# Substitutions in a minibinder against Solimonas DarP

The starting design was a 67-residue minibinder that laid two helices against a largely helical face of DarP, the dual-action ribosomal maturation protein from Solimonas.

Target sequence: MLSFRPIMRRRKDPDFNPDEFYAGPSKSQVKRDMLGLQEMGTALGELPQERLDALEMDERLREAFVELKRLKNGEARRRHMQFIGKLLRDEDPEPFQRALADYKQGQTRAVQTLQELERWRQRLLADDKGLAAWLEAYPASDTPAFRKLVERARHELADDEEHGRGGSKGPYYRELFQAVREVLQKKDG

Starting binder sequence: MARKLTPEEVERAAAAYLDSFREKFEEAFEKIQGVPLRDDPGGQRDFDQEAPQMLAEFLASLEAASR

A model of the two together, with the target as the first chain:
Amino acid sequence: MLSFRPIMRRRKDPDFNPDEFYAGPSKSQVKRDMLGLQEMGTALGELPQERLDALEMDERLREAFVELKRLKNGEARRRHMQFIGKLLRDEDPEPFQRALADYKQGQTRAVQTLQELERWRQRLLADDKGLAAWLEAYPASDTPAFRKLVERARHELADDEEHGRGGSKGPYYRELFQAVREVLQKKDG
Amino acid sequence: MARKLTPEEVERAAAAYLDSFREKFEEAFEKIQGVPLRDDPGGQRDFDQEAPQMLAEFLASLEAASR
Repeated sequence: MLSFRPIMRRRKDPDFNPDEFYAGPSKSQVKRDMLGLQEMGTALGELPQERLDALEMDERLREAFVELKRLKNGEARRRHMQFIGKLLRDEDPEPFQRALADYKQGQTRAVQTLQELERWRQRLLADDKGLAAWLEAYPASDTPAFRKLVERARHELADDEEHGRGGSKGPYYRELFQAVREVLQKKDG
Repeated sequence: MARKLTPEEVERAAAAYLDSFREKFEEAFEKIQGVPLRDDPGGQRDFDQEAPQMLAEFLASLEAASR
């Protein structure tokens, strides 16, 4: 495993900031790095307890995660997250990043699939170039029924916009998403 | 050397994972479709197909990490 690259991110290691062209990190870079650590700390706090328990960490950091669960106040919680971010600077980030990646891997893939379906729907609605790209990628979907659905969805969208209903999408718009999903699921199946 | 999780620990971790996964999937789905996941049979089917595989992957990772 080539996990060595992240070790340059340790706080006490000058390699923590490998893109540094000054004697140390800029004020903007330090602020950006702390924001990333706060985000990692938030994500770690959302792990199932059993997964968090499996991570090795300094006792202060573990106690900080316990305290985080008790904080409801937005300001107090926000300040505590900054503290956790500081403590994370002293840790090897790689085991934490791996735990988060494993935890979110399925969630990320599933959400990315929905977003890809949405991108295809928008391309199909936009113009015939999008339809041509789709049919090139999925030639088995080239049926009169599918083409008619695309045309109906385009007409529906244009009609909705003309009549001030652009914030609420109609049934053909939603049906097109389902049709795209079905094509992609059959490919896997 | 490896620490085996008790059935109770596995059940709690699984429940926590599924709650988190459901929340993320529902949020993305509702933003895209404009209706709740529970009101869209196709979306509900997609969730039901994805969730067991995602859970199995998480539990395998958890077991490997529990040494």

On the binder's first helix, Arg12 formed a salt bridge with target Glu50, and Tyr17 lay against target Tyr103. Binder Phe21, Phe25, Ala28, Phe29 and Ile32 followed a mostly nonpolar strip of the target that included Ala110, Val111, Leu114 and Phe177. On the second helix, binder Asp46 and Glu57 paired with target Arg181 and Arg109, respectively, while Met54, Phe58 and Leu62 supplied hydrophobic contacts.

All structures here were computed, so every effect on binding is a prediction rather than a measurement. Each round made one substitution in the template, the leading design at that point, and was judged against it.

## Round 1: Glu9Ser

Glu9Ser was predicted to improve binding. On the binder's first helix, both the old glutamate and the new serine only grazed target Glu50, so the likely benefit was removing a negative charge beside another. Binder Arg3 also came to rest against target Asp53, though near the like charge of target Arg62. Ser9 entered the template.

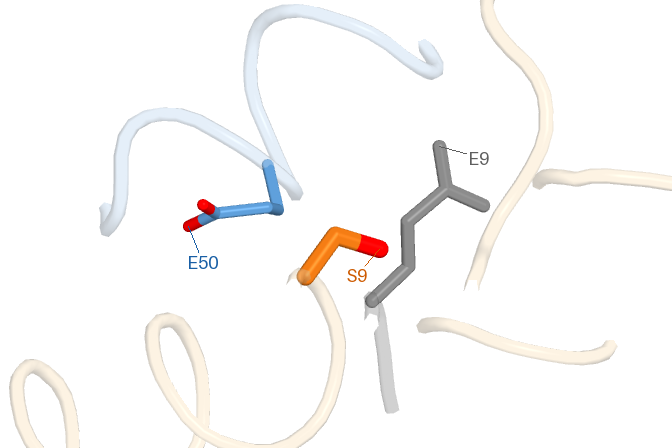
Glu9Ser beside target Glu50, with the old side chain in gray, the new one in orange and target residues in blue. The close-ups each come from a single predicted structure, whose polar contacts are dashed; the text goes by what most predictions agree on, which may be fewer bonds.

## Round 2: Phe58Pro

Phe58Pro was predicted to impair binding severely. The phenylalanine, on the binder's second helix, had nestled against target Pro48, Arg51 and Tyr103, whereas the variant could not be placed reliably. Losing that broad aromatic surface was a plausible cause, perhaps compounded by proline's tendency to break helices. Phe58 stayed.

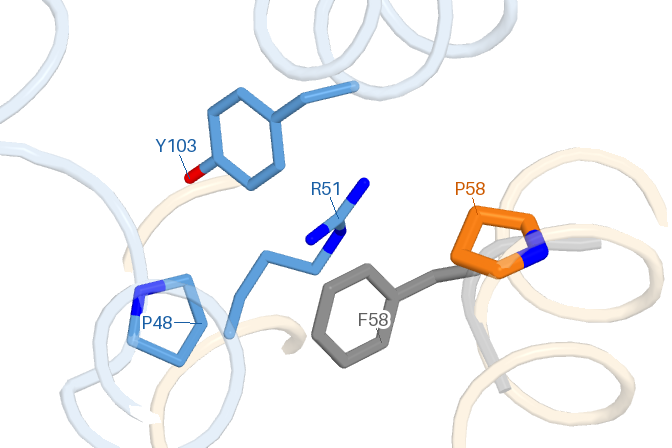
Phe58Pro laid onto the template's pose, with target Pro48, Arg51 and Tyr103.

## Round 3: Gly43Ala

A large improvement in binding was predicted for Gly43Ala. The glycine, in the binder's second helix, had brushed target Gln178, and the alanine just reached target Arg181. More changed nearby: binder Asp40 gained a hydrogen bond to that glutamine and a salt bridge with that arginine, while binder Asp46 stopped lying against the arginine but kept its charge pairing. Alanine favors helices more than glycine does and may have steadied this segment, positioning the loop that held Asp40. Ala43 was carried forward.

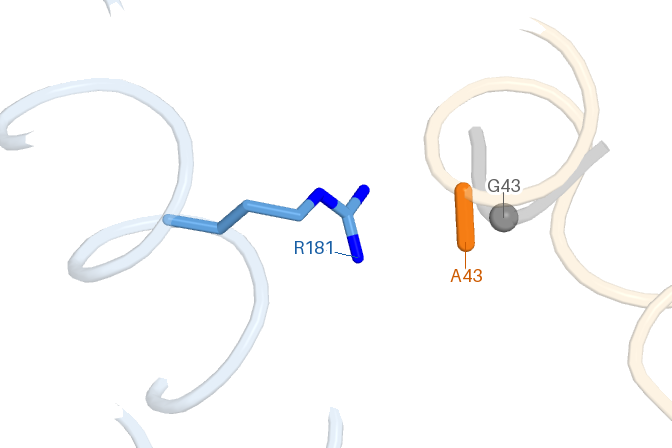
Gly43Ala near target Arg181, with the old binder laid onto the new pose.

## Round 4: Ala28Phe

Ala28Phe was predicted to impair binding. The alanine on the binder's first helix had touched target Val111, and the ring extended that contact to target Leu114 and Gln115. However, the pose shifted, separating binder Arg3 from target Asp53 and breaking both the Arg12 salt bridge to target Glu50 and the Ser20 hydrogen bond to target Tyr103. The extra bulk apparently levered the helix out of place, and the template kept alanine.

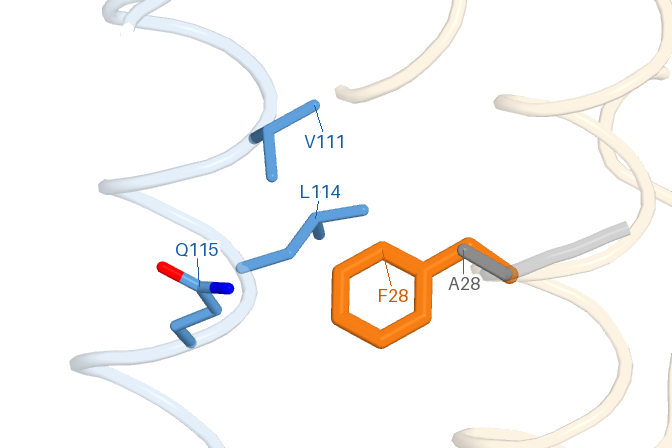
Ala28Phe with target Val111, Leu114 and Gln115, the old binder laid onto the new pose.

## Round 5: Leu62Trp

With Leu62Trp, binding was predicted to be greatly impaired. Near the end of the binder's second helix, tryptophan met target Glu50 and Arg51 just as leucine had. Contacts even appeared elsewhere, from binder Met1, Ala2 and Tyr17 to target Arg62, Ala54 and Gln107, respectively. These changes did not explain the setback, although a rigid ring may fit here less well than an aliphatic chain. Leucine remained.

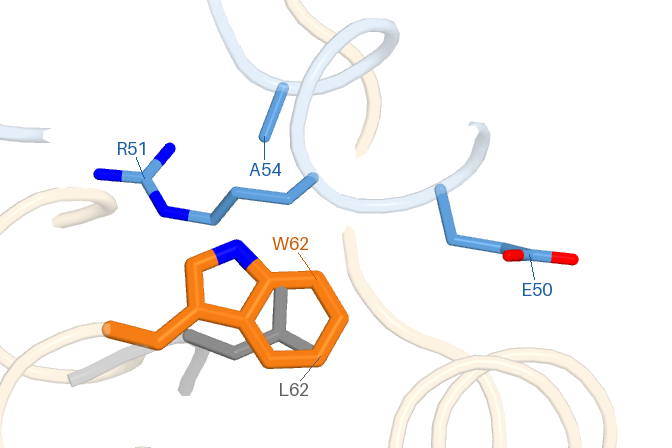
Leu62Trp with target Glu50, Arg51 and Ala54.

## Round 6: Gln33Arg

Gln33Arg was predicted to impair binding sharply. At the end of the binder's first helix, the glutamine had hydrogen-bonded to target Arg121 and the backbone of target Arg174, while resting against Arg174 and Phe177. The variant had no dependable binding pose. Arginine would bring positive charge into an already basic patch and could not accept a hydrogen bond as the amide could. It was not adopted.

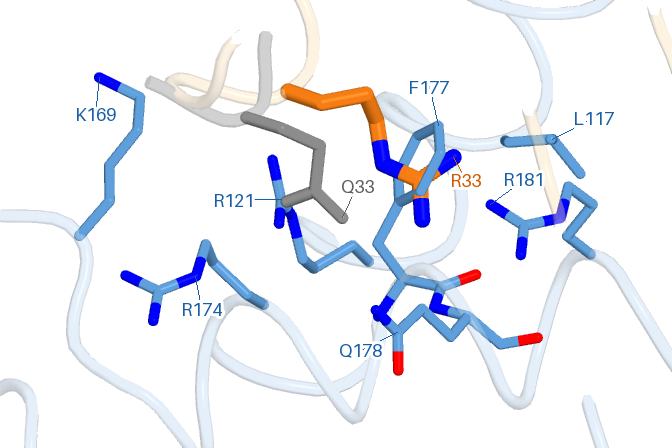
Gln33Arg laid onto the template's pose, with target residues including Arg121, Arg174 and Phe177.

## Round 7: Leu5Thr

The prediction for Leu5Thr was that it would impair binding substantially. Leucine, in the binder's opening loop, had made only glancing contact with target Glu50, and threonine made no persistent contact with the target. So small a loss hardly accounted for the result. The leucine may have helped hold the binder's own fold together, and it was retained.

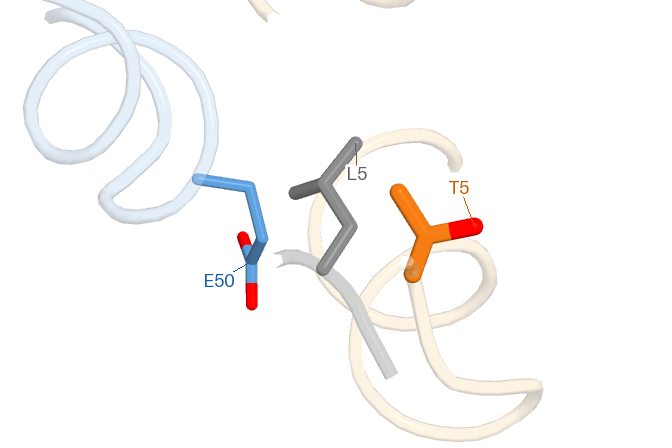
Leu5Thr near target Glu50.

## Round 8: Met54Phe

Met54Phe was predicted to improve binding. Both side chains reached from the binder's second helix to target Gly106 and Arg109. With the partners unchanged, the gain probably came from a closer fit: glycine leaves an open patch of helix that a flat ring can cover, and phenylalanine has less flexibility to lose than methionine. Phe54 joined Ser9 and Ala43 in the template.

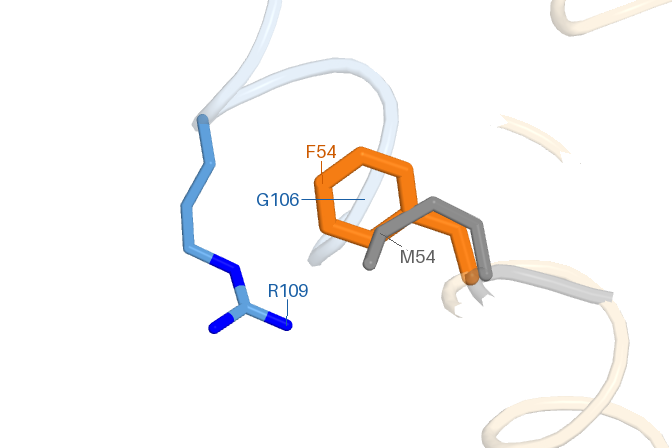
Met54Phe against target Gly106 and Arg109.

## Round 9: Ala2Pro

Ala2Pro was predicted to leave binding essentially unchanged. At the binder's N-terminus, alanine had no lasting contact with the target, and proline merely skimmed target Asp53. Binder Arg3 moved away from the like charge of target Arg62, while binder Asp46 lost contact with target Gln185. These minor changes may have offset each other, and the template kept Ala2.

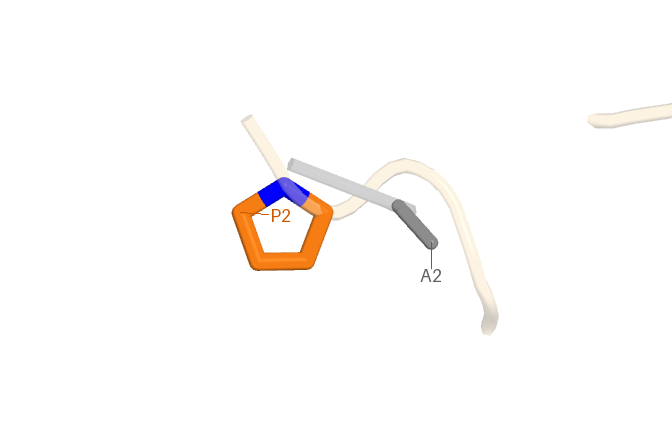
Ala2Pro, with no target residue close enough to be drawn.

## Round 10: Phe58Leu

For Phe58Leu, the prediction was heavily impaired binding. The binder's ring had bridged target Pro48, Arg51 and Tyr103, and with leucine the complex had no well-defined arrangement. Leucine is hydrophobic and comfortable in a helix, so this result suggested that the site needed the size or flat face of the ring, and that helix disruption was not the whole story with proline. The template was unchanged.

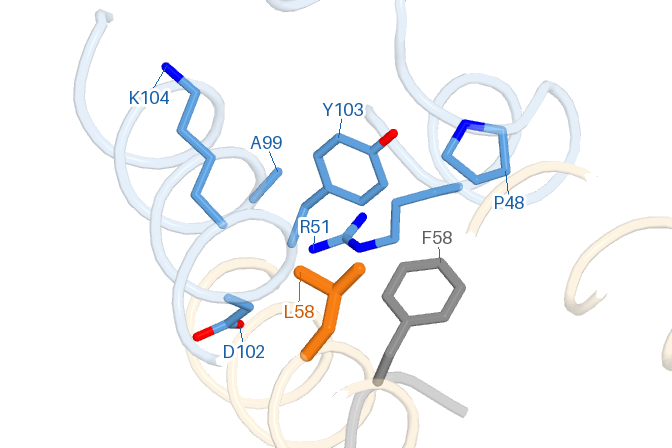
Phe58Leu laid onto the template's pose, with target residues including Pro48, Arg51 and Tyr103.

## Round 11: Phe25Tyr

Phe25Tyr was predicted to have little effect on binding. On the binder's first helix, tyrosine sat against target Ala110 and Leu114 as phenylalanine had. The shared ring seemed to do the work, with the hydroxyl tolerated but finding no new target partner. Phe25 was kept.

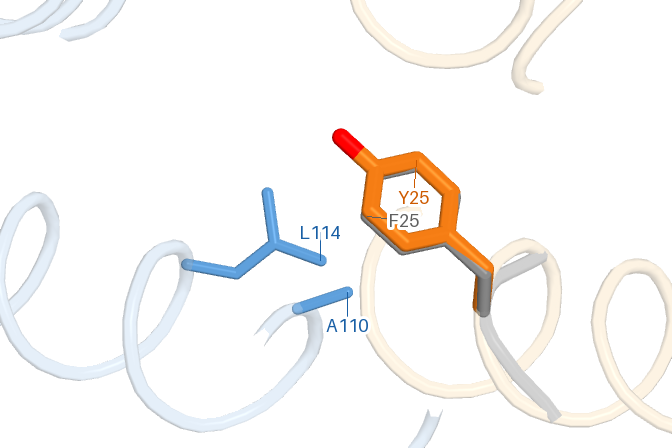
Phe25Tyr against target Ala110 and Leu114.

## Round 12: Ala13Pro

Ala13Pro was predicted to impair binding drastically. The alanine had lain against target Glu50, but the proline variant's position on the target was uncertain. Proline cannot donate a backbone hydrogen bond, so it probably distorted the binder's first helix right beside the Arg12 salt bridge. The substitution was dropped.

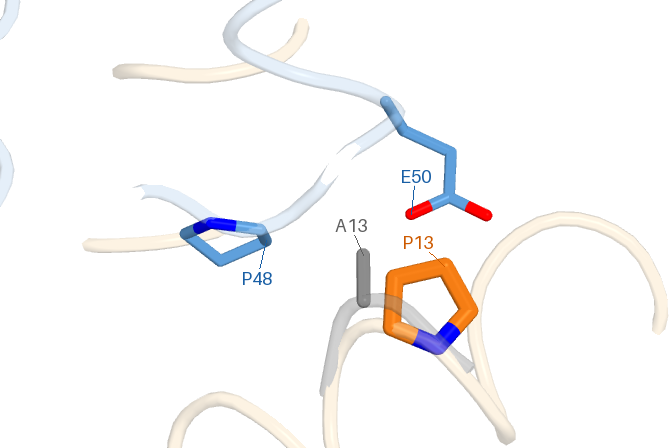
Ala13Pro laid onto the template's pose, with target Pro48 and Glu50.

## Round 13: Phe29Trp

Binding was predicted to be strongly impaired by Phe29Trp. From the binder's first helix, phenylalanine had contacted target Leu114, and tryptophan reached target Phe177 as well. Binder Ile32, however, lost its own contact with that ring. Around target Gln107, binder Ser20 gained a hydrogen bond and Lys24 lost contact, while binder Arg3 drew away from target Arg62. The larger side chain may have crowded a well-fitted cluster, though these exchanges only partly explained so large an effect. Phe29 stayed.

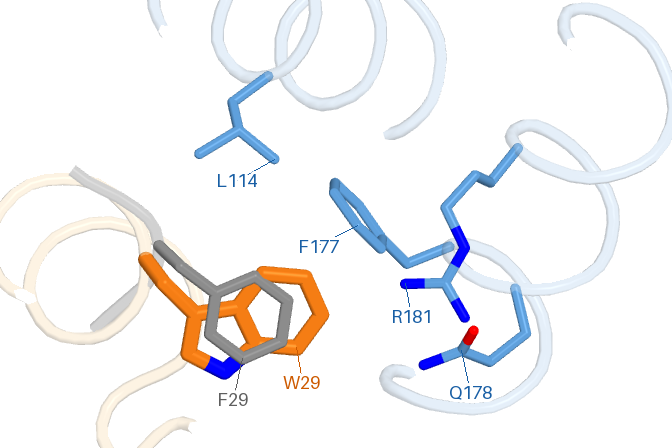
Phe29Trp with target Leu114, Phe177, Gln178 and Arg181.

## Round 14: Asp46Glu

Asp46Glu was predicted to impair binding. The aspartate on the binder's second helix had formed a salt bridge with target Arg181 and touched target Gln185. Glutamate kept only the latter contact, and binder Asp40 no longer rested against target Gln178. The charge was the same, so the extra methylene probably carried the carboxylate out of position. The template retained aspartate.

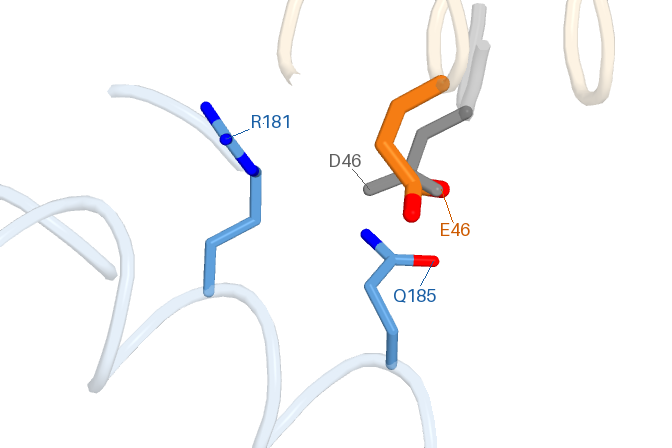
Asp46Glu with target Arg181 and Gln185.

## Round 15: Phe58Asp

Phe58Asp was predicted to impair binding by a wide margin. Once the binder's ring was taken from target Pro48, Arg51 and Tyr103, no trustworthy complex emerged. A carboxylate might in principle pair with the arginine, but it could not replace the nonpolar surface. As with proline and leucine, the missing aromatic ring was the likely problem, and Phe58 remained.

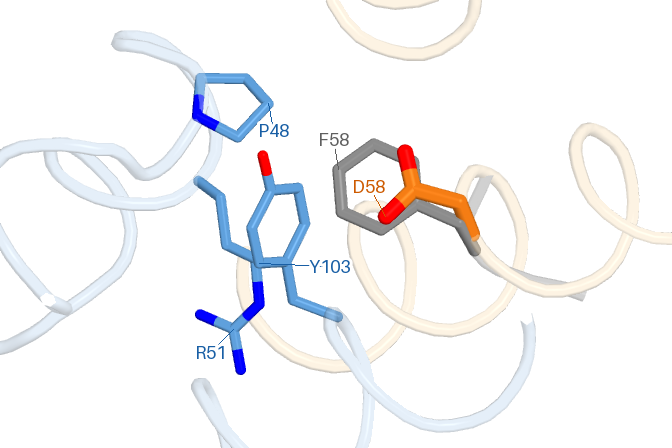
Phe58Asp laid onto the template's pose, with target Pro48, Arg51 and Tyr103.

## Round 16: Phe21His

The modeling predicted that Phe21His would greatly impair binding. The phenylalanine on the binder's first helix had covered target Gly106, Gln107 and Ala110, while the histidine variant lacked a convincing pose. A smaller, polar ring would cover this patch less fully and cost more to remove from water. Histidine was not carried forward.

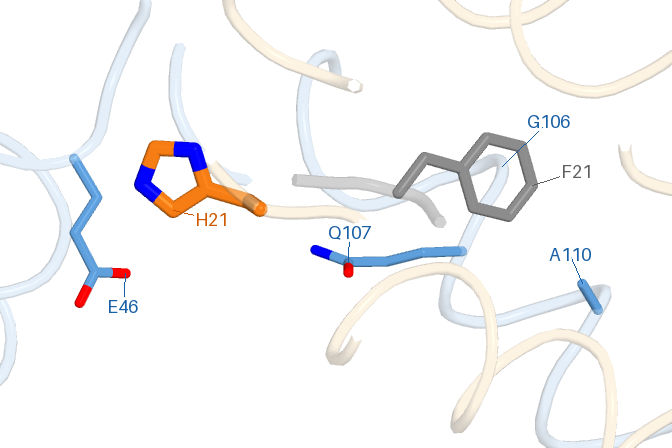
Phe21His laid onto the template's pose, with target residues including Gly106, Gln107 and Ala110.

## Round 17: Leu62His

Leu62His was predicted to impair binding severely. The binder's leucine had leaned against target Glu50 and Arg51, and with histidine no reliable placement was found. Together with the tryptophan result, this suggested that the site preferred an aliphatic side chain to a ring, perhaps one lying along the hydrocarbon stems of those charged residues. Leu62 was retained.

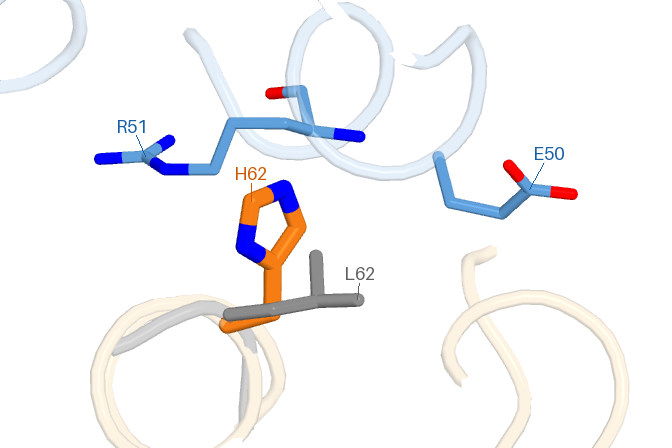
Leu62His laid onto the template's pose, with target Glu50 and Arg51.

## The final design

The best design combined Glu9Ser, Gly43Ala and Met54Phe. It had a confidently modeled interface and was predicted to bind far better than the starting design.

Final binder sequence: MARKLTPESVERAAAAYLDSFREKFEEAFEKIQGVPLRDDPGAQRDFDQEAPQFLAEFLASLEAASR

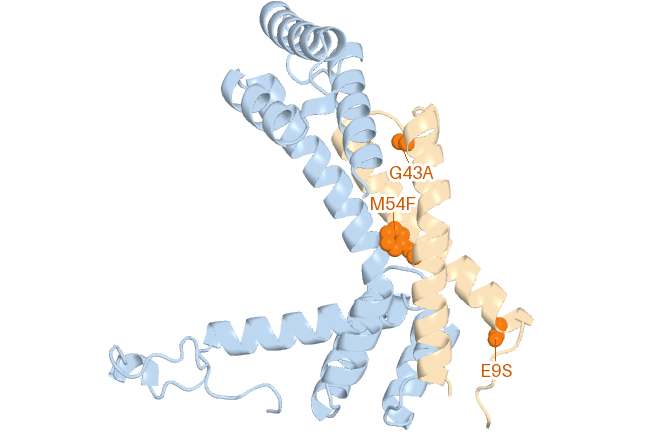
The whole final complex, with the target in pale blue, the binder in pale orange and the side chains that differ from the start as orange spheres.

## What this target wants from a binder

The predictions favored a closely fitted aromatic core. On the binder, that meant Phe58 against target Pro48, Arg51 and Tyr103, with Phe21 and Phe54 covering the surface around target Gly106. Beside target Leu114, binder position 25 accepted phenylalanine or tyrosine, and position 29 did better with phenylalanine than tryptophan. Small Ala28 suited target Val111, and aliphatic Leu62 suited target Glu50 and Arg51.

Around that core, they favored precisely placed polar groups: neutral binder Gln33 between target Arg121 and Arg174, binder Asp40 and Asp46 at target Arg181, and an uncharged serine at binder position 9 beside target Glu50. The salt bridges from binder Arg12 and Glu57 were also present in the final design, though neither residue was varied. Binder Ala43 and Leu5 mattered despite minimal target contact, possibly by supporting the binder's shape.

The predictions argued against proline within the helices, smaller or more polar replacements for binder Phe21 and Phe58, positive charge at position 33 and a longer acid at position 46. They also disfavored larger rings at binder positions 28, 29 and 62, where new contacts came with poorer predicted binding.